Design review: an antibody Fv against a GreA/GreB family elongation factor from Pseudomonadota

Target sequence (possibly one domain of the full protein): ASAVYFGAWFSVEDEDGSTHDYRIVGADETDAARGWISIDAPFARAALKRRVDDDFEVQTPQGLRRCVITRIEYSEPARAR

Starting antibody, VH and VL: VH: QVQLVQSGAEVKKPGSSVKVSCKASGGNFSNMEISWVRQAPGQGLEWMGWISVSRGKTNYAQKFQGRVIITADESSNTAYMELNSLKSEDTAVYYCAKILRIRLRSGGGGGASILNIWGQGTMVTVSS VL: DIVLTQTPLSLPVSLGDQASISCRSSQSLLYEDEDNRIHWYLQKPGQSPKLLIYKVSTKLSGVPDRFSGSGSGTDFTLKISRVEAEDLGVYFCSQVTDGGRFTFGAGTKLELK

Predicted complex (target, then binder):
């Protein structure tokens, strides 16, 4: 199973069951509305090197966030095109 | 915001069967694993089994092997638990719950899976 | 099958008391020096169970600081430093095997004296 690195498309599940989709991109390619986050962002740093079913935590301005990675891909998902 | 909504209470005679439904909303049902847990009045929680929806694969507790059938219907986003040959001791609240798999860093098998979202429960009463 | 034995089964308290709930497994839950397999659920009166703590000591968001989980091997503990009314209910420990098989302790009812 692959791990989260630059260029990854990945999904997480939060503690309440909600899911969120992200893509790790360079700082000049970010797009908050699409979930495209900089490789340098704290959330991306926390996710780096994690594999599917790994949990991780990251401190946000809204408090500590705990997530589990549920999917990792390195091709654009068909639904996002 | 995944929600699990179960079918209503049932009263059954000994020897009959019950089939409880668990409809998921939110999330992607095909990727879910749904566990069934029951609780007799005044008693603790007893795991019955689970299903991986996409794989159609089930895992049953030894106590219920041969009596329980867990299925899923992707077209209706609904999981089902059927318990056969009912006895009075099967009187209980039956819960469905969504499994969230969590991998142990050591790489151990089944990991540290948890039941993060629960249905409201379905009371099944078995009386003669 | 792994058996989880909780003690006590009933724990009467006054509000503000410290509470301690034990969960003992029939087999060591260590795997390659990792013992992150015990989870704790709280079932308040009239409600479905809710996850409170997973992997021994990790509290879900919103769980008050007065809750803590600890333990390793066969012995695990949930502590509440100062019990409040909202903490009353039945606490269950749980584990899952490598093969995906769940078991629960019998529960500890935290109730007012």
């Amino acid at each position: 199973a692959s791990a989260v690195y630059f260029g990854a498309w990945f999904s997480v599940e939060d503690e309440d069951g909600s899911t969120h989709d992200y893509r790790i991109v360079g700082a000049d390619e970010t797009d908050a509305a699409r979930g495209w986050i900089s490789i340098d962002a704290p959330f991306a740093r926390a996710a780096l090197k994690r594999r599917v079913d790994d949990d991780f935590e990251v401190q946000t301005p809204q408090g500590l966030r705990r997530c589990v990675i549920t999917r990792i891909e390195y091709s654009e998902p068909a639904r996002a095109r | 915001q995944v929600q699990l909504v179960q079918s209503g209470a049932e009263v059954k005679k000994p020897g009959s069967s019950v089939k409880v439904s668990c409809k998921a909303s939110g999330g992607n049902f095909s990727n879910m694993e749904i566990s069934w847990v029951r609780q007799a009045p005044g008693q603790g929680l007893e795991w019955m089994g689970w299903i991986s929806v996409s794989r159609g694969k089930t895992n049953y507790a030894q106590k219920f092997q041969g009596r329980v059938i867990i299925t899923a219907d992707e077209s209706s986003n609904t999981a089902y638990m059927e318990l056969n040959s009912l006895k009075s001791e099967d009187t209980a609240v039956y819960y469905c719950a969504k499994i969230l798999r969590i991998r142990l860093r050591s790489g151990g098998g089944g990991g540290a899976s948890i039941l993060n979202i629960w249905g409201q429960g379905t009371m099944v009463t078995v009386s003669s | 099958d792994i058996v989880l034995t909780q003690t006590p089964l009933s724990l009467p308290v006054s509000l503000g008391d410290q509470a301690s709930i034990s969960c003992r497994s029939s087999q060591s839950l260590l795997y390659e020096d990792e013992d992150n397999r015990i989870h704790w659920y709280l079932q308040k009166p009239g409600q479905s169970p809710k996850l409170l703590i997973y992997k021994v000591s990790t509290k879900l968001s919103g769980v008050p600081d007065r809750f803590s989980g600890s333990g390793s091997g066969t012995d695990f503990t949930l502590k509440i430093s100062r019990v409040e009314a909202e903490d009353l209910g039945v606490y269950f420990c749980s584990q899952v095997t490598d093969g995906g098989r769940f078991t629960f302790g019998a529960g500890t009812k935290l109730e007012l004296k």

Residue numbers run sequentially along each chain as shown, not by an antibody numbering scheme. Proteins of the target's family help stalled RNA polymerase resume transcription. Every structure here is a computer model, and every ranking is a prediction made from those modelled interfaces, not a laboratory measurement.

The site on the target is rich in acid. Glu13, Asp14, Gly17, Ser18, Asp53, Asp54, Asp55, Glu57, Arg66, Cys67 and Val68 lie in strands; Glu15, Asp16, Arg51, Val52 and Arg81 lie in loops. Val68 offers a greasy patch among the charges, and Arg51 and Arg66 are basic exceptions.

In the starting model, the long CDR-H3 of VH does much of the work. Lys98 forms a salt bridge with the target's Glu13, Leu100 packs against Glu13 and Val68, and Ile102 packs against Asp55 and Val68. Arg103 pairs with Asp54, also contacts Asp53, and sits near the like-charged Arg51. Asn116 hydrogen-bonds to Glu13, and Ile117 covers Asp16 and Gly17, with framework Val2 also on Gly17. From VL, CDR-L2 contributes Lys55 to Asp55, Thr58 and Lys59 to Arg66, and Leu60 and Ser61 to Glu15. This antibody is the first template; each variant is compared with the template current at that point.

The first variant combines three VL mutations in and beside CDR-L2, Y54K + K59R + S61P. In the template, Tyr54 has only marginal contact with the target's Asp55 and Arg66, Lys59 hydrogen-bonds to Arg66 through its backbone, and Ser61 hydrogen-bonds to Glu15. The variant ranks about level, and the template stays. Lys54 now forms salt bridges with Glu15 and Asp55, Arg59 keeps the backbone bond, and Pro61 packs on Glu15 without hydrogen bonding. The added charge pairs may roughly offset the lost hydrogen bonds.

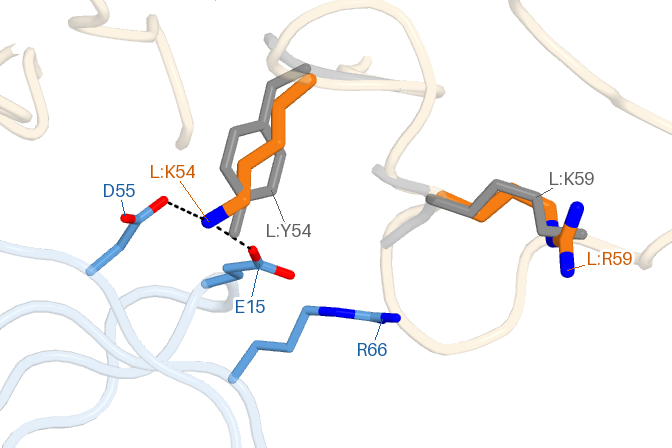
VL Y54K and K59R near target Glu15, Asp55 and Arg66, with old side chains gray, new ones orange and the target's residues blue. Throughout, dashed lines are the polar contacts of just the one model drawn; the text follows the consensus of the predictions, so the two can differ.

Next comes VH L100D, in CDR-H3. Leu100 packs against the target's Glu13 and Val68. Predicted binding is far weaker, and the template is kept. The model gives no reliable placement for this variant, so its contacts cannot be read. A likely reason is charge: aspartate puts a negative group where leucine lay against acidic Glu13.

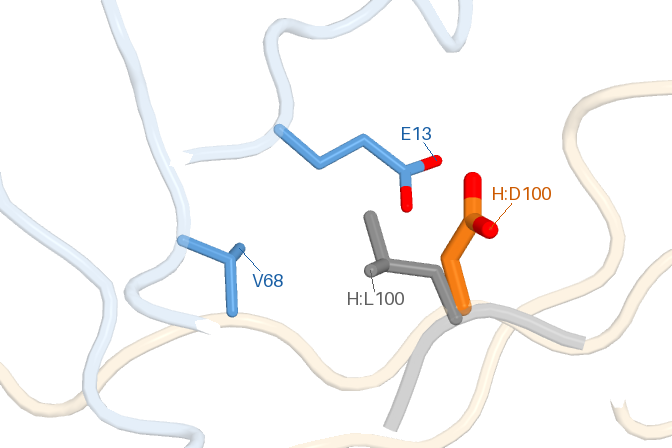
VH L100D laid onto the template's pose, with target Glu13 and Val68.

Another variant joins VH I102L + S113A with VL K59R. Ile102 packs on the target's Asp55 and Val68, Ser113 has no steady contact, and Lys59 makes its backbone bond to Arg66. The trio ranks worse, so none of it is carried forward. Leu102 still covers Val68 but loses Asp55, while Arg59 retains the backbone bond and Ala113 remains out of contact. The different shape of leucine may fit less well, though the shared test cannot assign the blame.

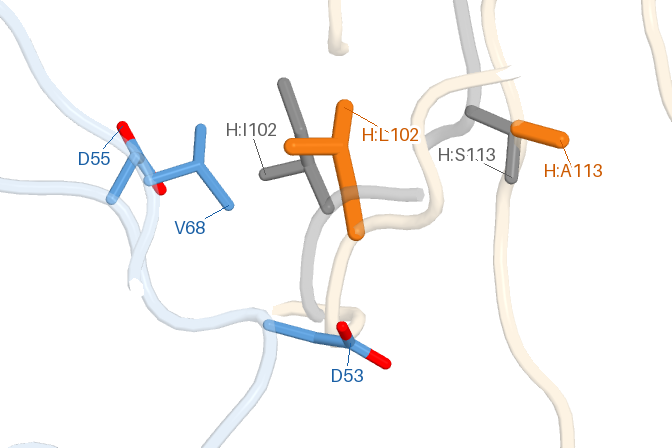
VH I102L and S113A with target Asp53, Asp55 and Val68.

VH R105K changes one basic CDR-H3 residue for another at a position with no steady target contact. It comes out level with the template, which is retained. Lys105 makes no steady contact either, and the positive charge is preserved, which probably explains the small effect.

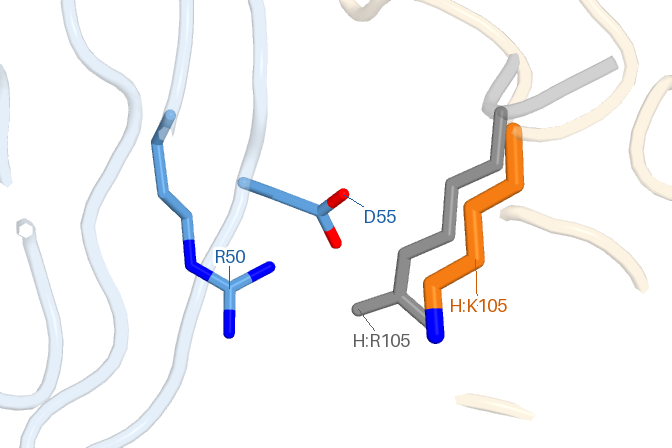
VH R105K with target Arg50 and Asp55.

The following variant is VH L100F + G110R with VL T58I. Leu100 packs on the target's Glu13 and Val68, Gly110 has no steady contact, and Thr58 lies against Arg66. Together they are predicted to bind far worse, and the template stands. No dependable pose emerges. Bulk is added at all three positions, which may disturb the fit, but nothing here separates their effects.

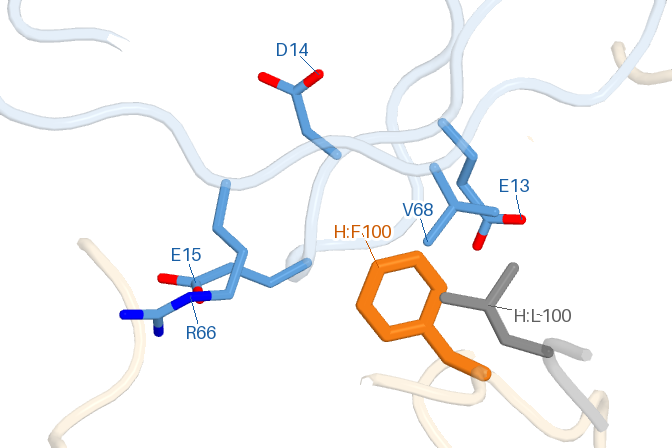
VH L100F with target Glu13, Asp14, Glu15, Arg66 and Val68.

VH K98R + R103G and VL K59P are tried together. Lys98 pairs with the target's Glu13. Arg103 pairs with Asp54, shares a backbone-to-backbone hydrogen bond with Asp53, packs on Arg51 and Asp53, and lies near Arg51's like charge. Lys59 holds Arg66 through its backbone. The combination falls far behind in the prediction and is dropped. Its interface cannot be modelled with confidence. Glycine at 103 removes a positive side chain from an acidic stretch, a plausible contributor, but the three mutations remain unresolved.

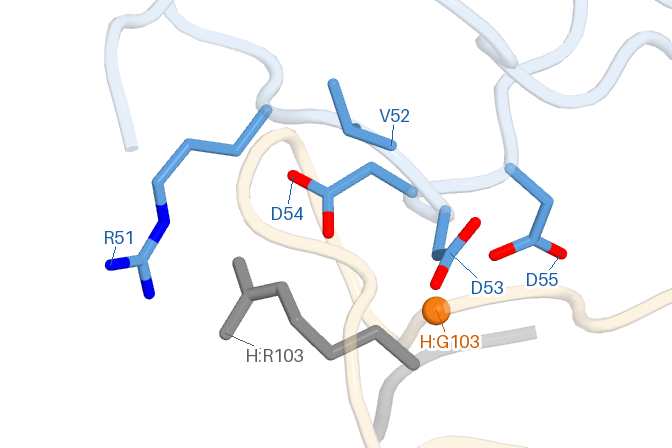
VH R103G laid onto the template's pose, with target Arg51, Val52, Asp53, Asp54 and Asp55.

VH K98F tests the CDR-H3 lysine alone; in the template it forms a salt bridge with the target's Glu13. The mutation is expected to reduce affinity greatly, so Lys98 stays. The variant has no trustworthy pose. Phenylalanine is uncharged and cannot replace the salt bridge, which is the simplest explanation.

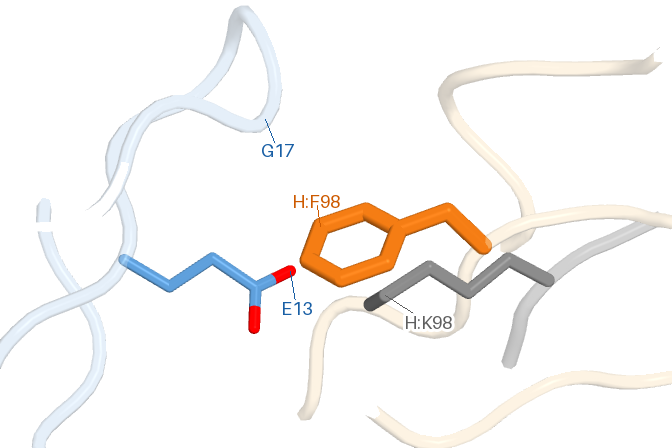
VH K98F with target Glu13 and Gly17.

Three more mutations arrive as a set: VH R103Y + N116Y and VL L60H. Arg103 has the Asp54 salt bridge and the contacts with Arg51 and Asp53 already described, Asn116 hydrogen-bonds to the target's Glu13, and Leu60 packs on Glu15. The set ranks far worse, leaving the template unchanged. Again the modelled placement is unreliable. Tyrosine at 103 lacks arginine's full positive charge, which may matter beside Asp54, but the individual effects are unknown.

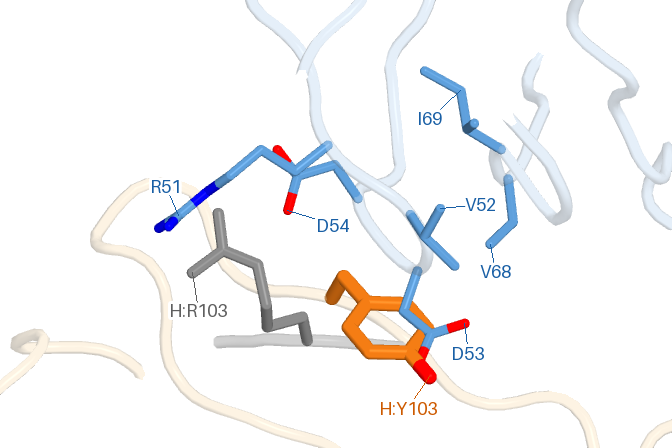
VH R103Y laid onto the template's pose, with target Arg51, Val52, Asp53, Asp54, Val68 and Ile69.

In CDR-L2, VL K55E reverses the charge of a residue that forms a salt bridge with the target's Asp55. Far weaker binding is predicted, and Lys55 is kept. No confident arrangement is found for the variant. Glutamate would face aspartate with the same negative charge, so repulsion is the likely problem.

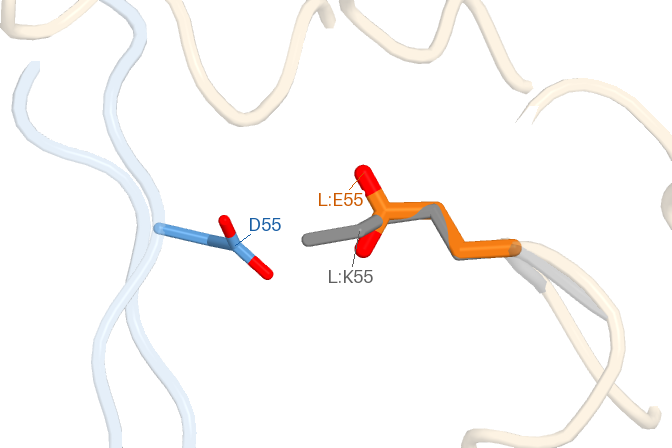
VL K55E laid onto the template's pose, with target Asp55.

VH L100R returns to the CDR-H3 residue packed on the target's Glu13 and Val68. This time the variant ranks better and becomes the new template, carrying Arg100 forward. Arg100 keeps both packing contacts and adds salt bridges with Glu13 and Asp53. Elsewhere, VL Tyr54 now packs on and hydrogen-bonds to Asp55. The gain probably reflects a positive charge placed among acids.

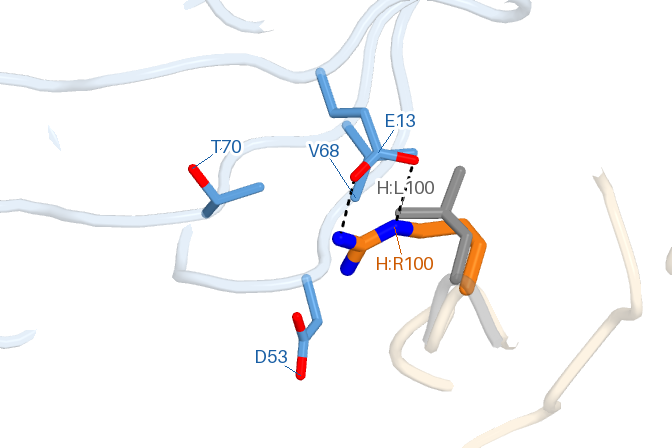
VH L100R with target Glu13, Asp53, Val68 and Thr70.

On that template, VH S54L + I114A and VL Y31D change CDR-H2, CDR-H3 and CDR-L1 respectively. None of the three original residues has steady contact with the target. The combination comes out ahead in the prediction, and all three mutations join the template. The new residues do not touch the target steadily either. Instead, Arg100's side chain gains hydrogen bonds to the backbones of Glu13, Asp14 and Arg66, while its Asp53 salt bridge, Asn116's bond to Glu13 and Tyr54's bond to Asp55 disappear. The better-anchored Arg100 may account for the gain, but which mutation helps is unclear.

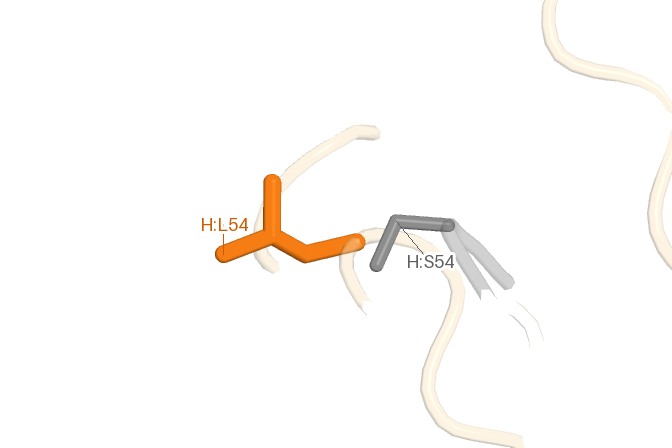
VH S54L, with no target residue close enough to be drawn.

VH G111T alters a CDR-H3 glycine that has no steady target contact. The result is far worse, and Gly111 remains. Thr111 only grazes the target's Asp53. Ile102 loses Val68 and VL Thr58 loses Arg66, although new hydrogen bonds appear from Arg103 to the backbone of Val52, from Gly108's backbone to Arg51, and from VL Tyr54 to Asp55. Threonine's extra bulk may disturb the loop; the mixed contacts do not fully explain so large a drop.

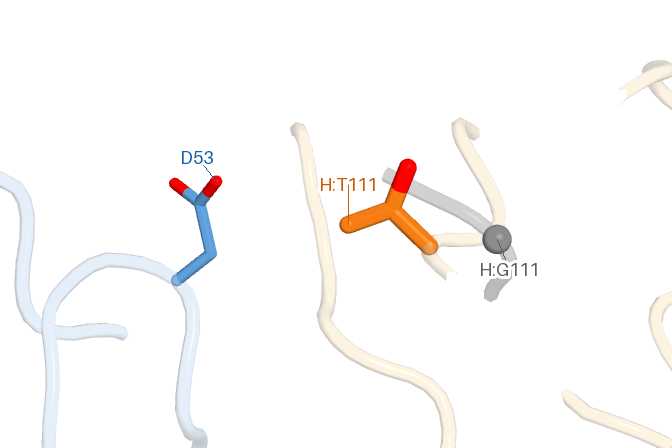
VH G111T with target Asp53.

VH I102V trims the isoleucine that packs on the target's Asp55 and Val68. By prediction, the shorter side chain binds far worse, and Ile102 is retained. Val102 reaches Asp55 but no longer packs on Val68. Loss of greasy contact is the likely cause.

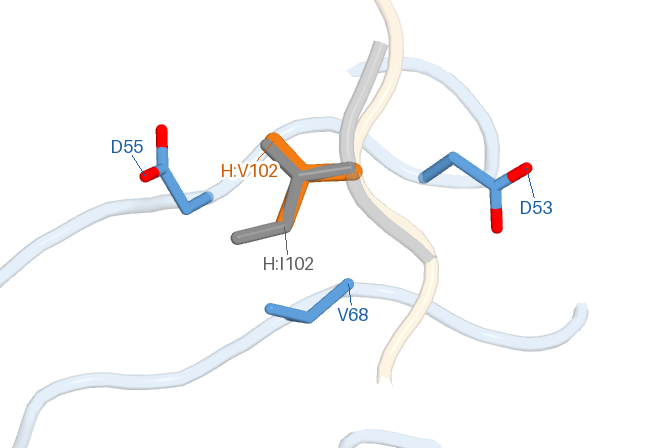
VH I102V with target Asp53, Asp55 and Val68.

VH G109S affects another CDR-H3 glycine without steady target contact. It lands far below the template, which does not change. Ser109 does not touch the target steadily, but Ile102 loses its packing on Val68. A side chain at 109 may shift the loop, though this one lost contact is only a partial explanation.

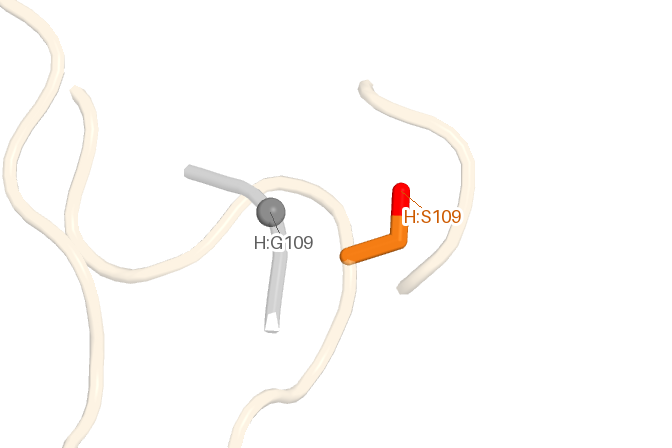
VH G109S, with no target residue close enough to be drawn.

The next variant pairs VH G111T with VL T58I + K59R. Gly111 has no steady contact, Thr58 packs on the target's Arg66, and Lys59 bonds to Arg66 through its backbone. Affinity is expected to fall sharply, and all three mutations are left out. Thr111 again grazes Asp53, Ile58 loses steady contact, Arg59 keeps its backbone bond, and Ile102 leaves Val68. G111T alone also ranks far worse, so it may dominate; the contribution of the VL mutations stays open.

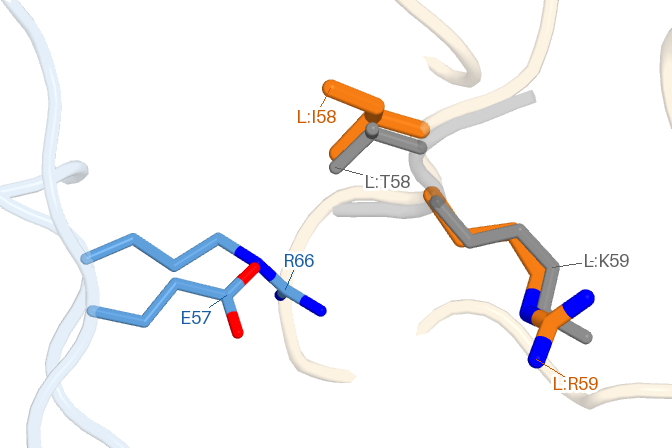
VL K59R and T58I with target Glu57 and Arg66.

VH I102F puts an aromatic ring where isoleucine packs on the target's Asp55 and Val68. The variant trails the template by a wide margin and is not adopted. Phe102 still packs on both residues, but neighboring Arg100 loses its salt bridge with Glu13 and its hydrogen bonds to the backbones of Asp14 and Arg66. The larger ring may crowd that neighbor.

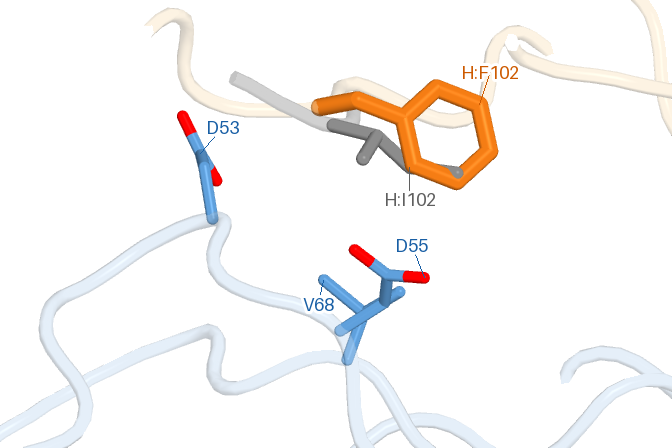
VH I102F with target Asp53, Asp55 and Val68.

VL R101T changes a CDR-L3 residue that has no steady contact with the target. The prediction barely distinguishes it from the template, and Arg101 stays in VL. Thr101 makes no steady contact either, in keeping with a position away from the modelled interface.

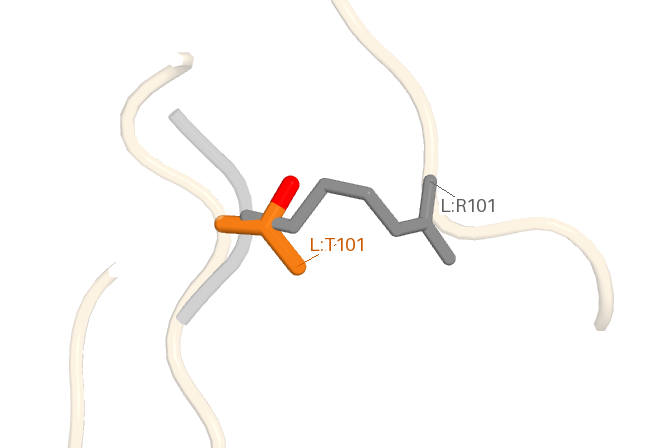
VL R101T, with no target residue close enough to be drawn.

Last is VH R100G. Arg100 forms a salt bridge with the target's Glu13, packs on Val68, and hydrogen-bonds to the backbones of Glu13, Asp14 and Arg66. Removing this side chain makes predicted binding far weaker, so Arg100 is retained. The variant has no reliable pose. Glycine can supply neither the charge nor the side-chain contacts, which fits the drop.

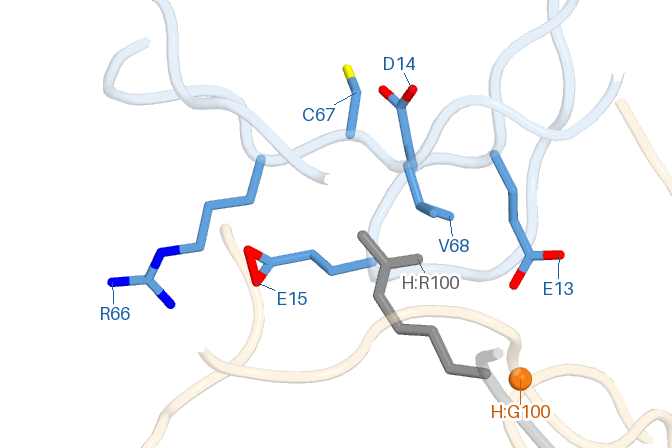
VH R100G with target Glu13, Asp14, Glu15, Arg66, Cys67 and Val68.

The overall best is therefore the template carrying VH S54L + L100R + I114A and VL Y31D. It ranks far better than the starting antibody, with a confident modelled interface. That model also shows VH Arg101 in a salt bridge with the target's Asp53, and VH Gln1 and Val2 in contact with Asp16.

Final antibody, VH and VL: VH: QVQLVQSGAEVKKPGSSVKVSCKASGGNFSNMEISWVRQAPGQGLEWMGWISVLRGKTNYAQKFQGRVIITADESSNTAYMELNSLKSEDTAVYYCAKIRRIRLRSGGGGGASALNIWGQGTMVTVSS VL: DIVLTQTPLSLPVSLGDQASISCRSSQSLLDEDEDNRIHWYLQKPGQSPKLLIYKVSTKLSGVPDRFSGSGSGTDFTLKISRVEAEDLGVYFCSQVTDGGRFTFGAGTKLELK

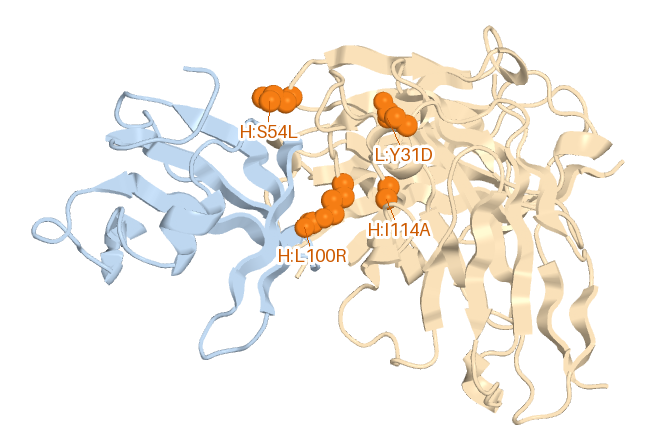
The whole final complex, with the target pale blue, the binder pale orange and the side chains that differ from the start shown as orange spheres.

For this target, the predictions favor positive side chains set against the acidic surface. In VH, Lys98 suits Glu13; phenylalanine fails there alone, while arginine appears only in a poor combination and remains unsettled. At VH 100, arginine ranks above leucine, and aspartate and glycine do badly; phenylalanine was seen only in company. In VL, Lys55 suits Asp55, and a negative charge there should be avoided. VH Arg103 looks valuable beside Asp54, but its replacements were never tested alone.

Between the charges, VH 102 wants a greasy side chain of isoleucine's size and shape. Valine and phenylalanine both rank far worse, and the poorer result with leucine came in a combination. Glycines 109 and 111 are best kept even though they hardly touch the target; Gly110 is untested alone. In CDR-L2, arginine at 59 preserves the backbone bond to Arg66, while proline there remains unresolved. VH 105 accepts lysine and VL 101 accepts threonine with little predicted change, so neither appears to carry the interface.